# Tuning a minibinder against a Pseudomonas LacI family regulator

A tyrosine on one of the target's helices is the landmark of this site, with leucines and alanines around it and charged residues toward the edges. The target is a LacI family transcriptional regulator from Pseudomonas, possibly just one domain of it, and the binder is a 76-residue helical miniprotein. All structures and binding effects here are inferred by computation, not observed.

Target sequence: MDSRPVVHLFSALAPSTKTLGPSAEAVRALAARGRGQRIARTTRQLLALGHRRIMLVSGPERDALLTNADLYGHCQVMLAEGLPLLPRLELEAAIEPVWPELATLLDEVAPTALLCSRDTLVAGLEAAVRRHAGLAGLVIVGPGSGAAGLVTSRH

Starting binder: DDFEEEEARLQERFREIFARLDKVFDAADENPDAGAEILSLFADFKDAMEQFERLTSRYERRYGRPWLGFLGRRRR

Co-folded model of the target and the binder:
């Protein structure tokens, strides 16, 4: 069993987890494009609603390509409109432990909208923001719904 | 200031990367290398974002406050 042909099998497996074939690279690139397009669309919808100070909020993401695709989509729109690119906010799963620092940052930066990279961040941020009087008007959206739902539910 | 000059260089680099991405996306059906080009351009964008993060980190260390806006930091 030891020093058998199986050793070559293990050697062949080591680099394949990091090396993608041409079709896998194409799929990954198109996914990144699609993700960037969704963020760009949502950014434009927020601009159409009058927002000019939009903060991108990223969740935990291990694939930098997807994080960069989100930044690409948002940055492309803001740069084309000549509008400021605000600091990007990275949030872990739980918001409550970091809320004091986060609230201070939001007061300092004064965005009118948070554009979350994941819909799962929206509910937690909404709950936290509701408890802070100075942030009651802050709009919080995710990438899947876009700002279209916000237009219909404005108040 | 050095921060304003670095910001302007990064803005131009972002514009170049975005223009190339737009062209590659538009021609993707006719270009068999489109996937590889897109991934290469996203790698260039990742590098540019790392330079931006280094710029903001230097600013925060220098002045003790966060970088508040990439394109809107220009004072009169």
């Amino acid at each position: 069993m030891d020093s058998r042909p199986v050793v070559h099998l293990f050697s062949a497996l080591a680099p394949s987890t990091k090396t993608l074939g041409p079709s896998a690279e194409a799929v990954r690139a198109l996914a990144a494009r699609g993700r960037g397009q969704r963020i760009a669309r949502t950014t434009r919808q927020l601009l159409a609603l009058g927002h000019r100070r939009i903060m991108l909020v990223s969740g935990p993401e291990r694939d930098a390509l997807l994080t960069n695709a989100d930044l690409y989509g948002h940055c492309q729109v803001m740069l084309a409109e000549g509008l400021p690119l605000l600091p990007r906010l990275e949030l872990e799963a739980a918001i409550e432990p970091v809320w004091p620092e986060l609230a201070t940052l939001l007061d300092e930066v004064a965005p009118t909208a948070l554009l979350c990279s994941r819909d799962t961040l929206v509910a937690g941020l909404e709950a936290a923001v509701r408890r802070h009087a100075g942030l009651a008007g802050l709009v919080i959206v995710g990438p899947g719904s876009g700002a279209a739902g916000l237009v219909t539910s404005r108040h | 200031d050095d921060f304003e000059e670095e910001e302007a260089r990064l803005q131009e680099r972002f514009r170049e990367i975005f223009a190339r991405l737009d062209k590659v996306f538009d021609a993707a059906d006719e270009n068999p290398d489109a996937g590889a080009e897109i991934l290469s351009l996203f790698a260039d964008f990742k590098d540019a974002m790392e330079q931006f993060e280094r710029l903001t980190s230097r600013y925060e260390r220098r002045y003790g406050r966060p970088w508040l806006g990439f394109l809107g930091r220009r004072r009169r």

The binder's first two helices supply most of the starting interface, with its F18, L21, F25, F42 and F45 gathered around that tyrosine, target Y72. Each trial changes the baseline, meaning the best design so far.

## 1. E53L

Relative to the baseline, E53L makes for a poorer predicted binder. Binder E53, on helix 2, forms a salt bridge with target R88. Leucine has no charge to offer the arginine, which may be why the variant finds no reliable binding position.

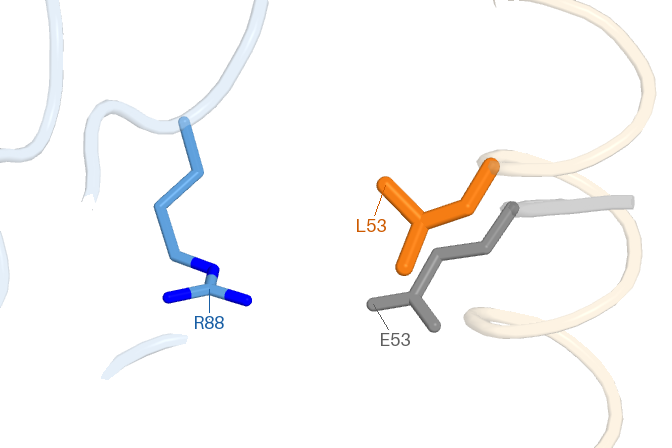
Binder change E53L beside target R88, with the old side chain gray, the new one orange and target residues blue. These views use one predicted model apiece and draw its polar contacts as dashes; some don't hold up in repeat predictions, and the text doesn't count them.

## 2. P66R

The binder takes P66R, and its modelled grip loosens. Binder P66 sits in a loop against target E108. Arginine could in principle pair with that glutamate, but no convincing complex emerges. Proline's restraint on the backbone may matter more than an added charge.

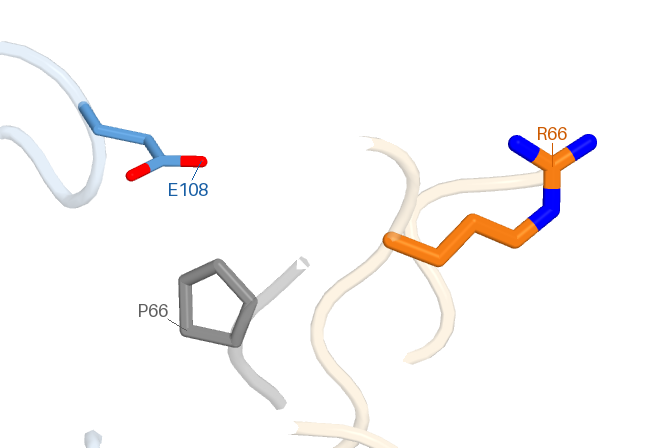
P66R laid onto the earlier design's pose, near target E108.

## 3. F42H

Adding F42H is expected to weaken binding. Binder F42, on helix 2, nestles among target A32, L65, A69 and Y72. Histidine is smaller and more polar, probably a poor match for this largely nonpolar patch, and the docking becomes uncertain.

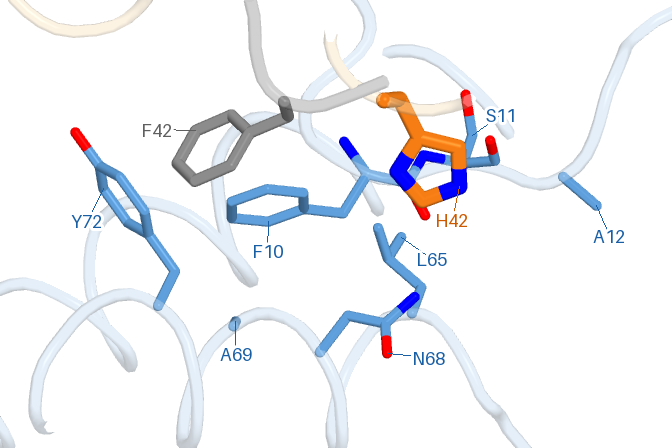
F42H with target residues including L65, N68, A69 and Y72.

## 4. P66H

Compared with the baseline, P66H gives a poorer predicted binder. The binder's proline contact with target E108 again gives way to an unresolved complex. Two quite different replacements faring alike suggests that the loop relies on proline's shape or stiffness.

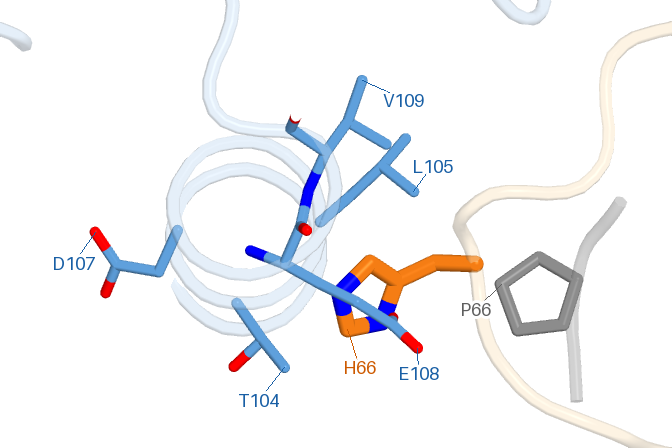
P66H laid onto the earlier design's pose, near target L105, E108 and V109.

## 5. F14A/P66A

With F14A/P66A, the computed grip slackens. Binder F14, on helix 1, only grazes target L79, while P66 meets target E108. The double alanine variant has no dependable placement. That fits a preference for proline, but losing the phenylalanine could equally be responsible.

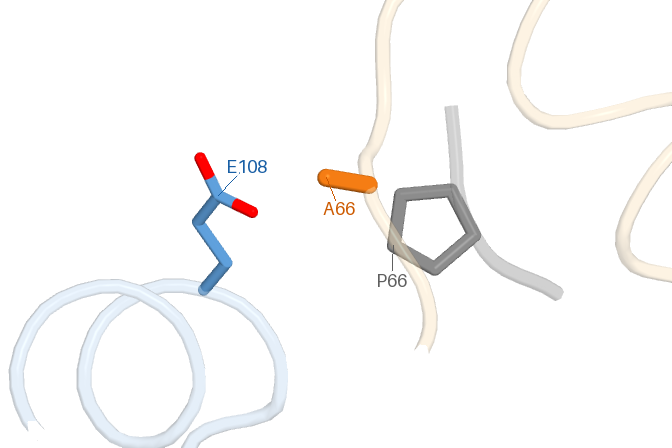
The P66A half of the pair, beside target E108.

## 6. F70I

F70I should leave predicted binding about the same. Binder F70, on helix 3, lies against target L85 and shares a backbone-to-backbone hydrogen bond with it. Isoleucine keeps no lasting contact, and the binder shifts position, so these interactions look dispensable here. The baseline keeps F70.

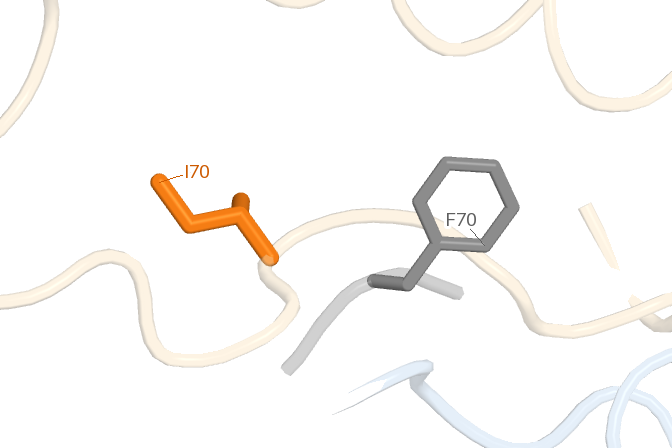
F70I with the old binder laid onto the new pose, and no target residue near enough to draw.

## 7. G35D/G72D

Relative to the baseline, G35D/G72D yields a better predicted binder. On binder helix 2, G35 merely brushes target A26 and A29, whereas D35 rests against both. On helix 3, G72 skims target P84, and D72 has no persistent partner. The binder also shifts, bringing its Q11 onto target L79.

The fuller contact at 35 may help, as may replacing flexible glycines within helices, but neither change is tested alone. Both enter the baseline.

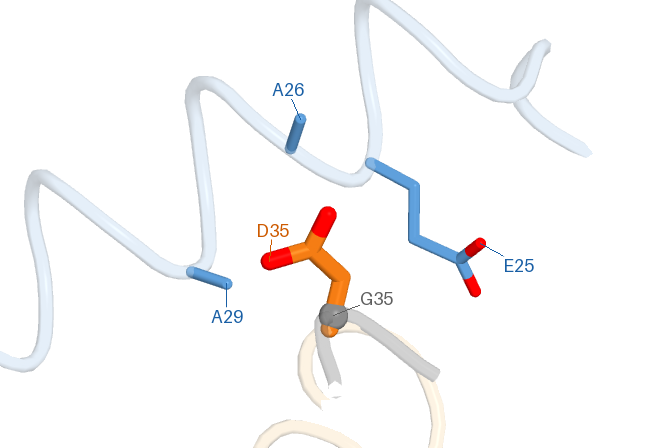
The G35D half of the pair, with target E25, A26 and A29.

## 8. F42Y

The binder receives F42Y, and its predicted hold weakens sharply. Binder F42 now touches target N68 as well as A32, L65, A69 and Y72. Tyrosine adds just a hydroxyl, yet no trustworthy complex forms. The patch may lack either room or a hydrogen-bond partner for it.

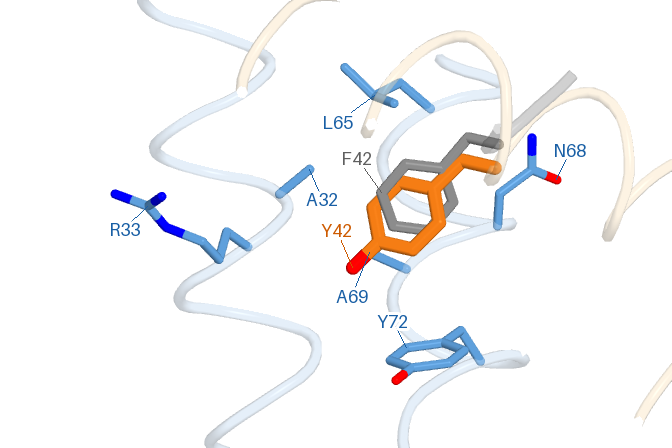
F42Y among target A32, R33, L65, N68, A69 and Y72.

## 9. F42A

Introducing F42A is expected to make binding far weaker. Alanine removes the binder ring that spans target A32, L65, N68, A69 and Y72, and the binding position becomes unclear. Taken with histidine and tyrosine, this suggests the spot needs both phenylalanine's size and its nonpolar character.

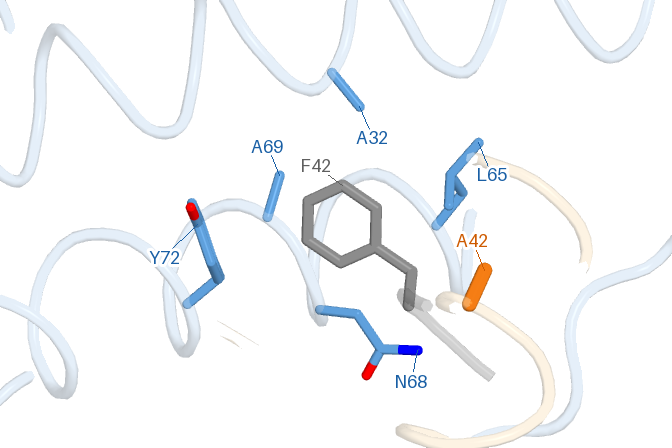
F42A among target A32, L65, N68, A69 and Y72.

## 10. I38W

Against the baseline, I38W produces a much poorer predicted binder. Binder I38, on helix 2, sits against target A29. Tryptophan leaves the docking unsettled, plausibly because its double ring is too bulky where the two helices meet.

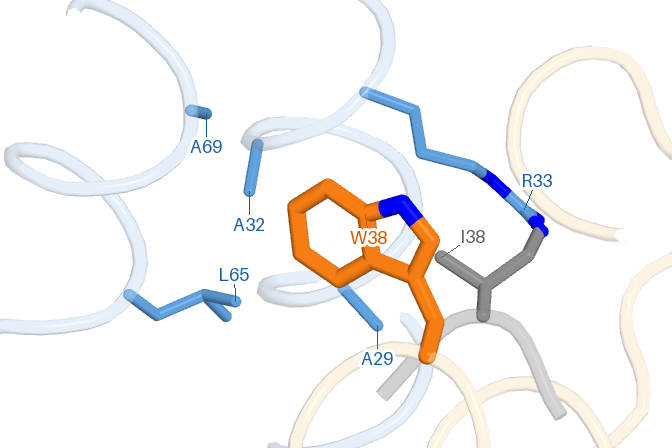
I38W near target A29, A32, R33, L65 and A69.

## 11. F52M

F52M loosens the modelled grip greatly. Binder F52, on helix 2, has no consistent target contact in this baseline, yet the methionine variant cannot be placed reliably. The contacts don't explain this, though the ring might support the binder's own fold.

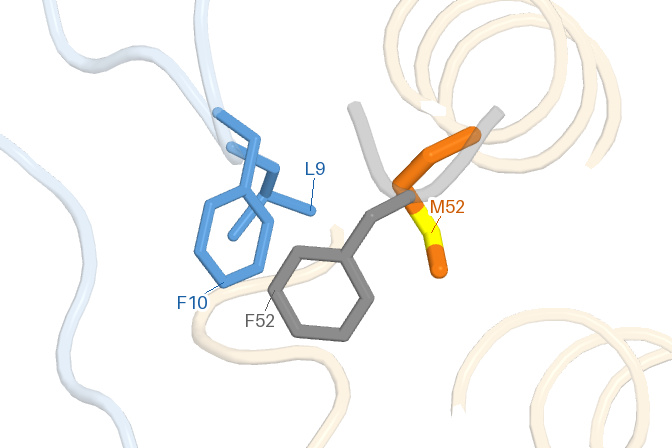
F52M with target L9 and F10.

## 12. A43D

Adding A43D should make predicted binding far tighter. Neither alanine nor aspartate at this helix 2 position stays in touch with the target. Elsewhere, binder F70 gains contact with target L85, while binder Q11 leaves target L79 and binder D22 loses a hydrogen bond to target Y72.

These swaps don't readily account for so large a gain, so the effect may be indirect. A43D joins the baseline.

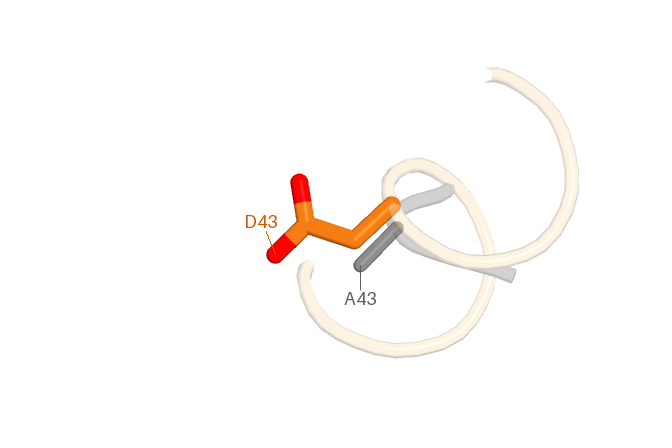
A43D, with no target residue close enough to show.

## 13. D35K/F45L

Relative to the baseline, D35K/F45L makes a far poorer predicted binder. Binder D35 contacts target E25, A26 and A29, and binder F45, also on helix 2, covers target L71, Y72 and C75. Lysine might seem suited to E25, but the variant has no credible docked arrangement. The longer, oppositely charged side chain, the lost aromatic ring, or both could be the cause.

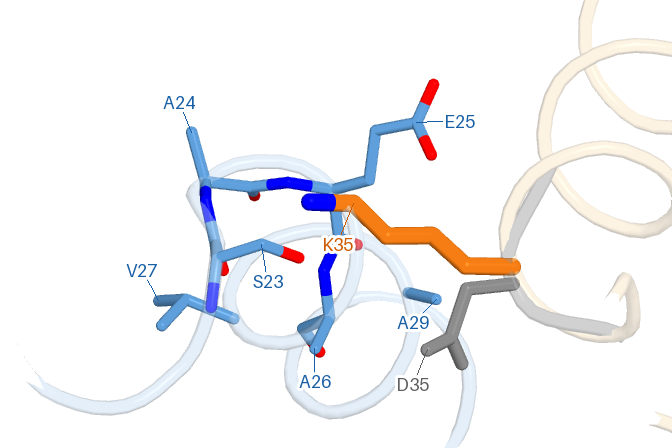
D35K laid onto the earlier design's pose, near target E25, A26 and A29.

## 14. F18Y

The binder is altered by F18Y, and its computed grip becomes much looser. Binder F18, on helix 1, lies along target Y72, C75, Q76 and L79. With tyrosine, the complex is no longer well defined. As at binder position 42, a closely fitted ring seems to have little tolerance for a hydroxyl.

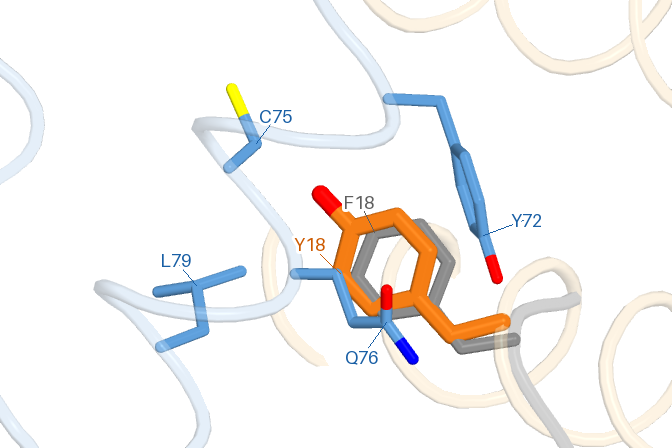
F18Y against target Y72, C75, Q76 and L79.

## 15. L21M

L21M is expected to tighten binding. Leucine and methionine both reach target Y72 from binder helix 1, but methionine's flexible, sulfur-containing chain may fit the ring better. Binder Q11 regains target L79, and binder L71 picks up target P84.

Meanwhile, binder F25 loses its contact with target Y72 and a backbone hydrogen bond to target R33, and binder P66 leaves target V109. The gain may therefore reflect a wider resettling. L21M is carried forward.

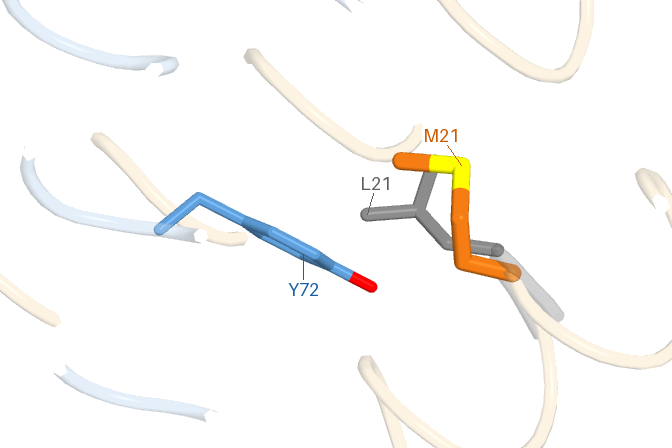
L21M next to target Y72.

## 16. F25E

Compared with the baseline, F25E gives a roughly equivalent predicted binder. Binder F25, on helix 1, leans on target R33. Glutamate keeps that contact and adds a salt bridge, while binder P66 regains target V109. The charge pair may simply offset the lost ring, and the baseline keeps F25.

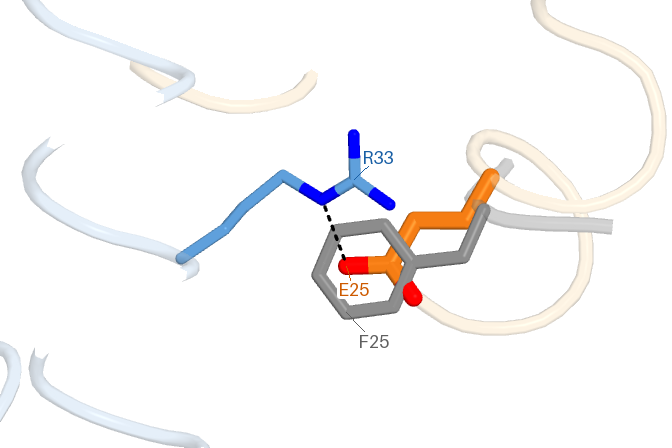
F25E beside target R33.

## What this target wants

The best design combines G35D/G72D, A43D and L21M. It is predicted to bind far better than the start, with a confidently modelled interface.

Final binder: DDFEEEEARLQERFREIFARMDKVFDAADENPDADAEILSLFDDFKDAMEQFERLTSRYERRYGRPWLGFLDRRRR

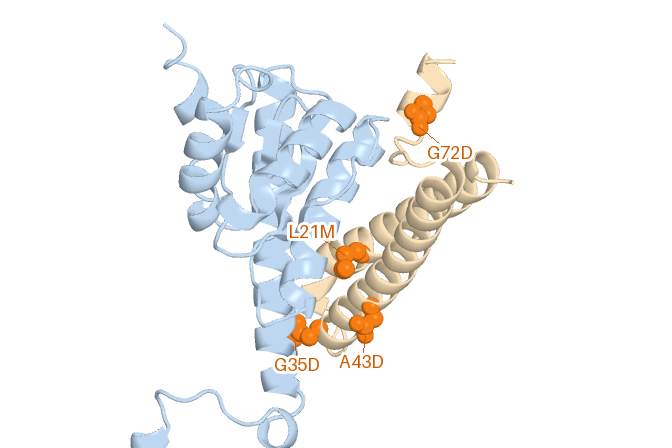
The final complex, with the target pale blue, the binder pale orange and side chains that differ from the start as orange spheres.

The predictions favor a nonpolar core around target Y72. Keep phenylalanine at binder positions 18 and 42, and prefer methionine to leucine at 21. Binder F45 also belongs to this core, though it is only changed as part of a pair. Binder I38 and L39 extend the interface toward target A29, and isoleucine suits 38 much better than tryptophan.

Around the edge, the models favor binder E53 opposite target R88, proline at binder 66 beside target E108, and binder F52, which meets target L85 in the final design. They also favor aspartate at binder 43, for unclear reasons, and at 35 and 72 as a pair. Binder position 25 accepts phenylalanine or glutamate, and 70 tolerates isoleucine in the starting design.

The predictions argue against polar groups on the rings of binder F18 and F42, shrinking F42, adding bulk at 38, and giving up the salt bridge at 53 or the loop proline. A nearby opposite charge on the target is not, by itself, enough to predict a gain.